# Tuning a minibinder against a gamma-glutamylcyclotransferase

A glutamate on a loop of our target, a gamma-glutamylcyclotransferase from Cytophagales, stood out in the starting complex, where a 79-residue minibinder flanked it with arginines. All structures and binding effects here are computed estimates, untested by experiment.

Target sequence: MKKQANYLFVYGTLMRGFNNPFAATLRKHSSFAGLGHFTGELYRISWYPGALYLPKSTTSVHGEVYKLIHFETLIEQLDLYEEIDSNEAQSLYIRREVPVMTERQEVISCWTYLYNQPVLAADLIPSGRFTA

Starting binder: SEEARRAFIDFLRRFIARLEDALARGQSERIARFSDSGLRFYRSLLDRATTRPMPERSLNFLSQQAFEQYVRFERLLRQ

Computed backbone of the complex, before any changes:
């Protein structure tokens, strides 16, 4: 059984290079564990991206893996930032575990915020990498 | 509530205008960095708040956080 650790995979505005209070909070309460990717598609929604987990996709979503030090406190704040709703259909994002392939060729189960609203094909980011 | 959402939108518009003004005035490098990163972030929140309903817990949380950042910004300007 793969170890369930308190890991978070981020692919958008929470990554290094983004300066906002929640990216800062993440960095303060976690340790950077490396780069990684999961199979799926990345979309430019507006000033922020959204990823879909698609295990049969030929494309990948690239990002950063963090080991959370204060998991429950941090994840509660991030859930509010990502607009998790008790009515799931209304949520901007949903939080799910996905298998992340790391740069060290290891698969780590990570929490990540998957986009939960409609996307447009024209908004696909073909590289799977969101930049500042 | 819609009243709280409208208040948040109005606050974000005012805060964004203050950040834009700070950049236009050529303030210190510290103020410029705060304003530049703040603009990207608060424009994102404004777009989200104006285009769809927000969960009440998120609205309350983000409103409080944004107000705290506004206070820090105002304090930075006085230095």
């Amino acid at each position: 059984m793969k170890k369930q650790a308190n890991y978070l995979f981020v692919y958008g505005t929470l990554m290094r290079g983004f300066n906002n209070p929640f990216a800062a909070t993440l960095r303060k309460h976690s340790s950077f564990a490396g780069l990684g990717h999961f199979t799926g598609e990345l979309y430019r929604i507006s000033w922020y991206p959204g990823a879909l987990y698609l295990p049969k996709s030929t494309t990948s979503v690239h990002g950063e893996v963090y080991k959370l030090i204060h998991f429950e406190t941090l994840i509660e704040q991030l859930d509010l930032y990502e607009e998790i709703d008790s009515n799931e259909a209304q949520s901007l994002y949903i939080r799910r575990e996905v298998p992340v392939m790391t740069e060290r060729q290891e698969v780590i189960s990570c929490w990540t915020y998957l986009y939960n609203q409609p996307v447009l094909a024209a908004d696909l980011i073909p590289s799977g990498r969101f930049t500042a | 509530s819609e009243e709280a959402r409208r208040a948040f939108i109005d606050f974000l518009r005012r805060f964004i205008a203050r950040l834009e003004d700070a950049l236009a005035r050529g303030q210190s490098e510290r103020i410029a960095r705060f304003s530049d990163s703040g603009l990207r972030f608060y424009r994102s929140l404004l777009d989200r708040a104006t285009t769809r309903p927000m969960p009440e817990r998120s609205l309350n949380f983000l409103s409080q956080q944004a107000f705290e950042q506004y206070v820090r910004f105002e304090r930075l300007l006085r230095q």

That glutamate was E83. The binder's second helix stretched across target F22, Y81 and W47, the following loop covered E83, and the third helix ran back over target L80 and F22. Each step modified the current lead, and only improvements were carried forward.

Step 1. The model suggested that S44N/M54S left affinity far lower than before. Binder S44 in helix 2 had rested against target W47, and M54 in the loop against target E83. The variant had no reliable bound structure, and the two effects could not be separated.

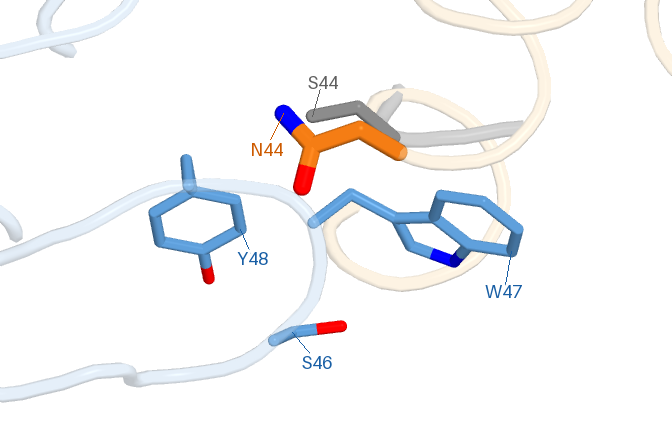
S44N overlaid on the earlier pose near target S46, W47 and Y48, with the old side chain gray, the new one orange and target residues blue. Throughout, dashed lines are the polar contacts of just the one model drawn; a bond that most other predictions lack is treated as absent in the text.

Step 2. Our model suggested that D47H greatly hindered recognition. Binder D47 in helix 2 had hydrogen-bonded to target S46. A bulkier, mostly neutral ring may be a poor substitute for that carboxylate, though no dependable pose emerged to check this.

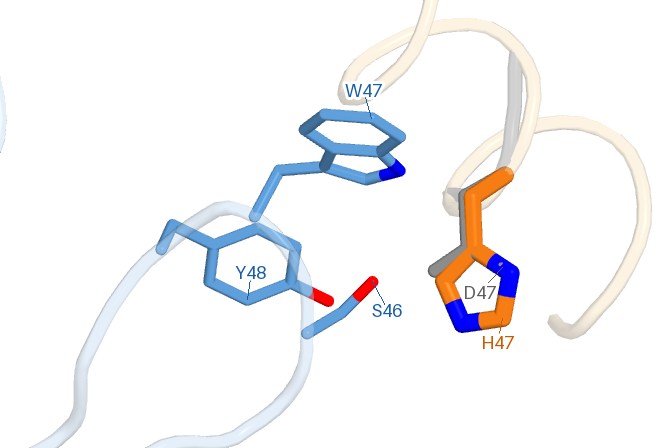
D47H overlaid on the earlier pose near target S46, W47 and Y48.

Step 3. Think of R52H as a predicted upgrade to binding. This loop residue stayed against target L92 and Q117 but lost its salt bridge to E83 and hydrogen bond to the Q90 backbone. Meanwhile, binder D47 switched its hydrogen bond from target S46 to Y48. These contacts did not readily explain the gain. R52H was kept.

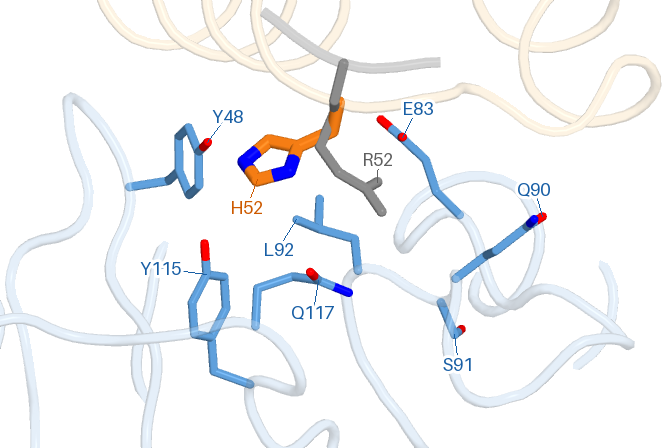
R52H with target E83, Q90, L92 and Q117.

Step 4. The binder bearing R57H was predicted to stick far worse than the current lead. R57 in helix 3 had formed a salt bridge with target E76 and leaned on L80. Histidine probably lacked the necessary reach and charge, although its placement was uncertain.

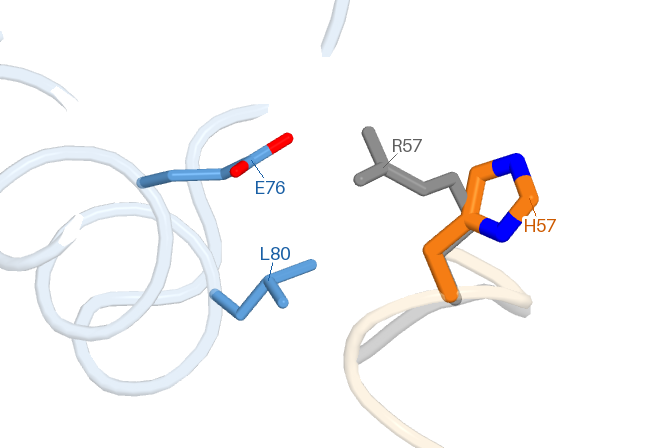
R57H with target E76 and L80.

Step 5. In the R43G/D47N variant, modeled recognition was poorer. Glycine gave up most of the packing between binder R43 and target W47, while N47 hydrogen-bonded to target S46 instead of Y48. Lost packing, a floppier helix 2 or altered charges could each have contributed.

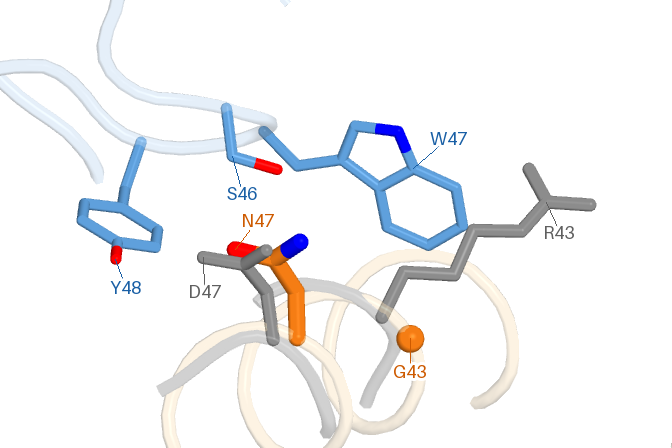
R43G/D47N with target S46, W47 and Y48.

Step 6. Variant R40K/S44E gave a predicted affinity loss. Binder R40 in helix 2 had touched target F18 and hydrogen-bonded to the backbones of W47 and A132, while sitting near the like-charged target R44. Lysine kept the charge but little of the contact. Binder E44 gained packing against target Y48 and a hydrogen bond to Y81, apparently without redeeming the pair.

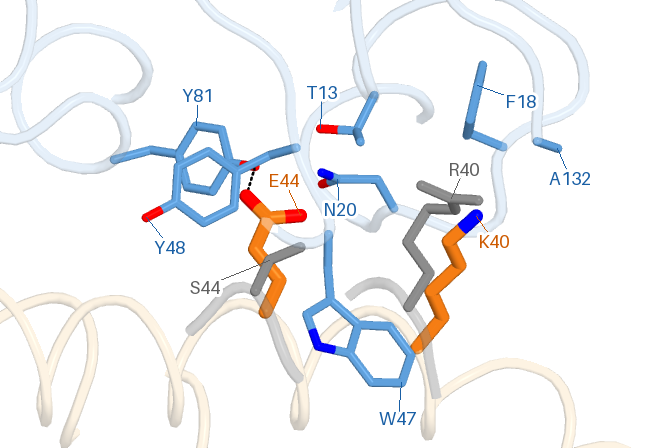
R40K/S44E with target F18, W47, Y48, Y81 and A132.

Step 7. The model suggested that R40G left affinity about where it was. Glycine only grazed target W47, but it also removed the positive charge near target R44. Relief from repulsion may have offset the lost contacts. The current lead stood.

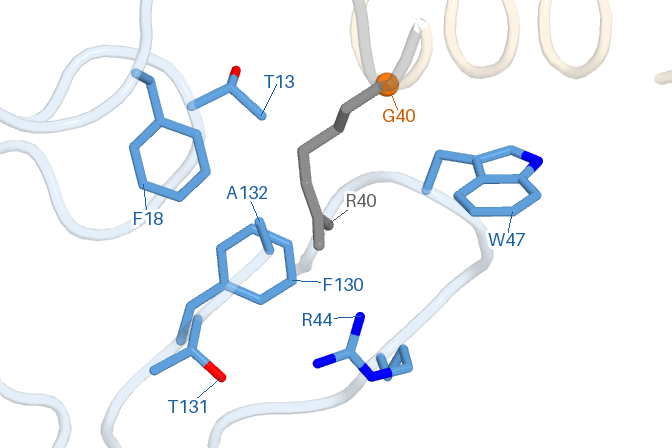
R40G with target F18, R44, W47 and A132.

Step 8. Our model suggested that M54N severely hindered recognition. The loop methionine had lain against target E83, and the variant could not be placed reliably. A short polar side chain probably could not replace that packing, which would also fit step 1.

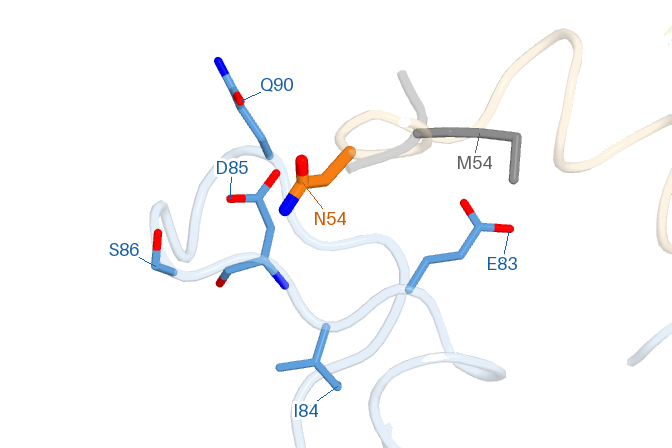
M54N overlaid on the earlier pose near target E83, I84 and D85.

Step 9. Think of Q65R as a large predicted downgrade. Q65 in helix 3 had rested on target F22. No trustworthy pose emerged, but a long, charged side chain may suit this nonpolar patch poorly.

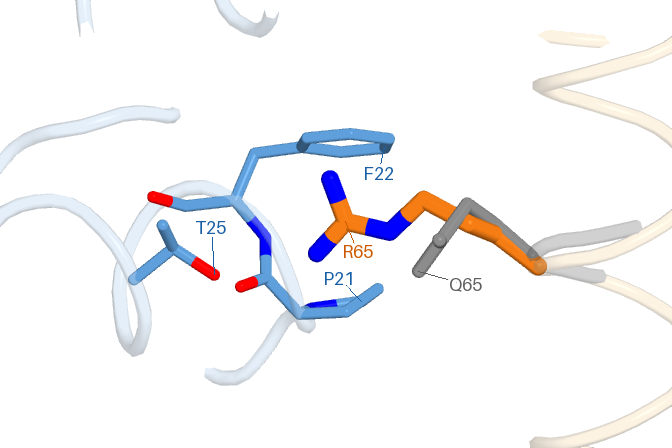
Q65R overlaid on the earlier pose near target P21, F22 and T25.

Step 10. The binder bearing S58W was expected to stick far worse than the current lead. S58 in helix 3 had nestled against target L80 and E83, hydrogen-bonding to the L80 backbone. Tryptophan removed that hydroxyl and was probably too large, though the bound arrangement remained unresolved.

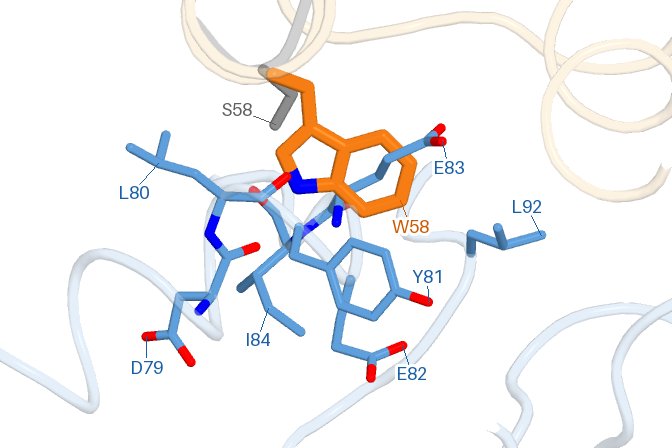
S58W overlaid on the earlier pose near target L80, Y81 and E83.

Step 11. In the R40Q variant, computed recognition was better. Glutamine let go of target A132 but retained the F18 contact and the hydrogen bond to the W47 backbone. Binder D47 also regained its bond to target S46. Unlike lysine or glycine, glutamine seemed to preserve useful contacts while avoiding repulsion from target R44. R40Q joined R52H in the current lead.

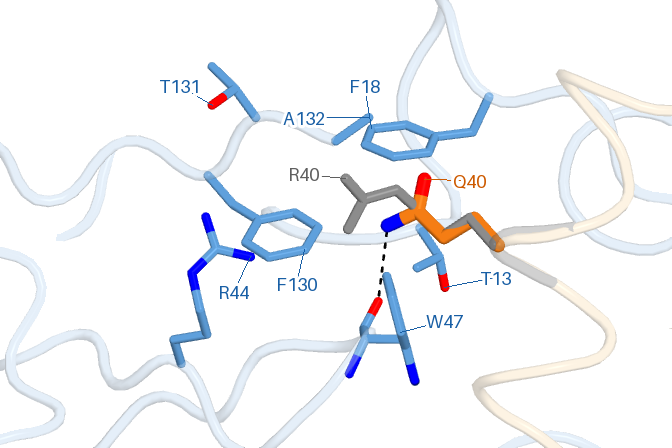
R40Q with target F18, R44, W47 and A132.

Step 12. Variant H52R gave roughly unchanged predicted affinity. In the current lead, histidine hydrogen-bonded to the target Q90 backbone and touched L92 and Q117. Arginine kept the Q90 and Q117 contacts, lost L92 and formed no salt bridge to E83. The reversal was not adopted at this step.

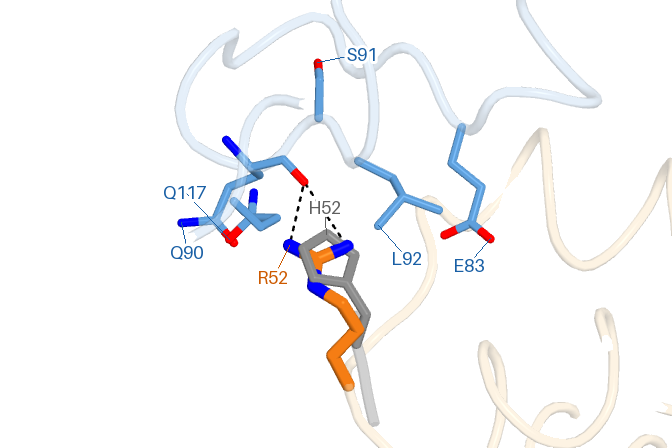
H52R with target E83, Q90, L92 and Q117.

Step 13. The model suggested that H52R/Q65V left affinity higher than before. Binder R52 now bridged to target E83 while retaining histidine's contacts, and V65 touched target P21 as well as F22. Since H52R alone was neutral, valine probably made the difference, at least alongside R52, by matching a nonpolar patch with a compact nonpolar side chain. Both replacements were kept.

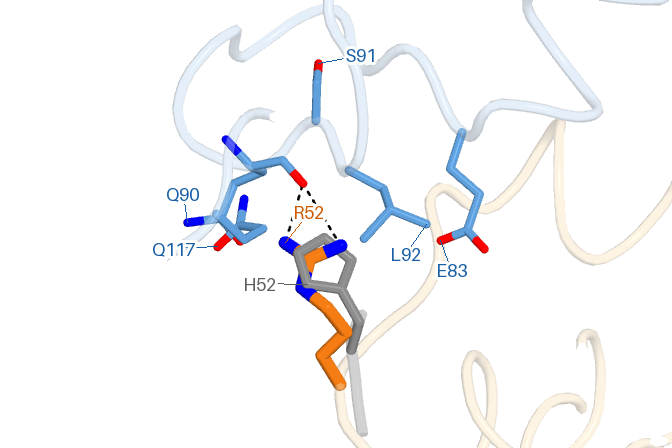
H52R beside target E83, Q90, S91, L92 and Q117.

Step 14. Our model suggested that R33P enhanced recognition. This arginine, in the loop before helix 2, had no steady target contact, and proline only brushed target N19. Binder S37 traded packing against N19 for a hydrogen bond to its backbone and contact with target F18. Binder Q40 exchanged its bond to target W47 for packing, and binder D47 eased off target S46. Proline may have helped indirectly by stiffening the loop, and it was kept.

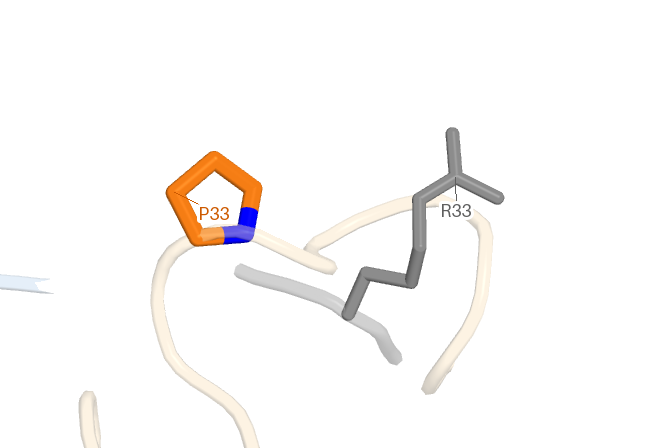
R33P, with the old binder overlaid on the new pose.

Step 15. Think of S44G/F61L as a predicted upgrade. Binder position 44 only skimmed target W47 and Y48, before and after. In helix 3, leucine retained phenylalanine's contacts with target F22 and L80 but dropped Q77. Binder S37 gained a hydrogen bond to the target G17 backbone. Smaller residues may have let the helices settle better, but neither replacement was tested alone. Both were kept.

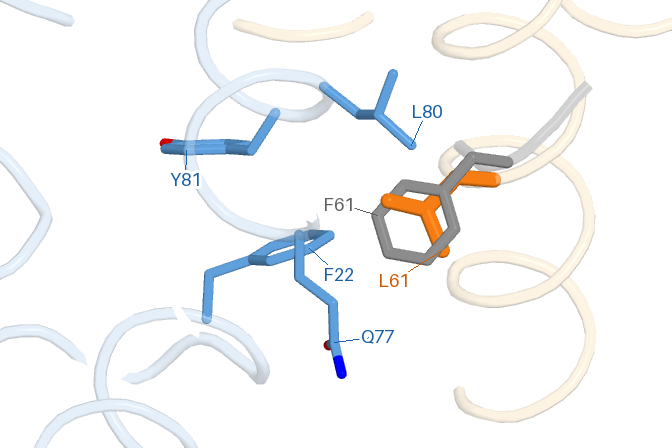
F61L with target F22, Q77, L80 and Y81.

Step 16. The binder bearing L61T/L62I was predicted to stick about as well as the current lead. Both helix 3 positions lost target F22, with T61 still touching target L80 and I62 target Y81. Binder D47 gained a hydrogen bond to target Y48, but why the lost packing cost so little was unclear. The pair was not adopted.

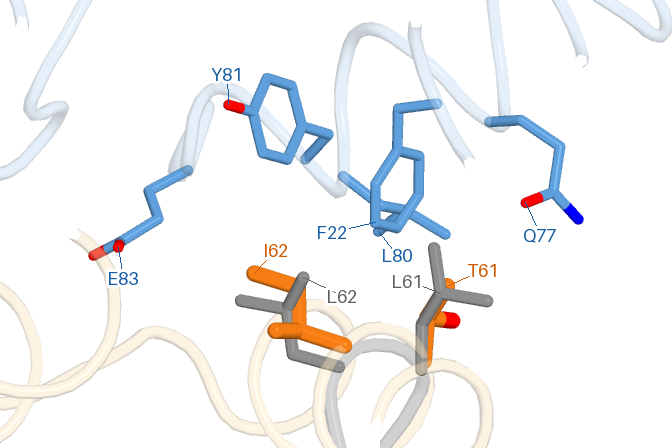
L61T/L62I with target F22, L80 and Y81.

The best design came from step 15 and was predicted to bind far better than the start. It carried R33P/R40Q/S44G/F61L/Q65V, with position 52 back at its original arginine.

Final binder: SEEARRAFIDFLRRFIARLEDALARGQSERIAPFSDSGLQFYRGLLDRATTRPMPERSLNLLSQVAFEQYVRFERLLRQ

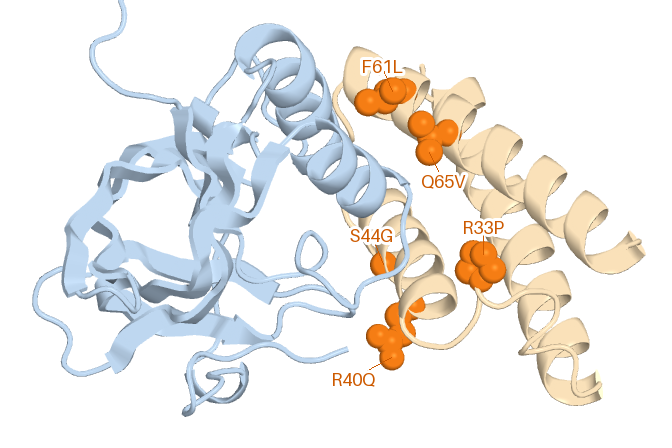
The final complex, with the target pale blue, the binder pale orange and side chains that differ from the start as orange spheres.

Overall, the predictions favored a binder that met the target's acids with arginines and its nonpolar patches with nonpolar side chains. Binder R57 paired with target E76, and binder R48 and R52 with target E83, although histidine also served at 52. The long M54 side chain and the small S58 hydroxyl completed that region. Binder F41, L61, L62 and V65 covered target P21, F22, L80 and Y81, with some latitude at 61 and 62. Along helix 2, binder S37 and D47 supplied hydrogen bonds, while neutral Q40 and the long R43 lay against target W47. Proline was favored in the preceding loop. Binder S37, F41 and R48 were never varied, so their roles rested on modeled contacts alone.

The predictions argued against histidine at binder position 47 or 57, a short polar residue at 54, a bulky ring at 58 and arginine at 65. Larger residues at 44 and glycine at 43 also looked risky, though they appeared only in paired replacements.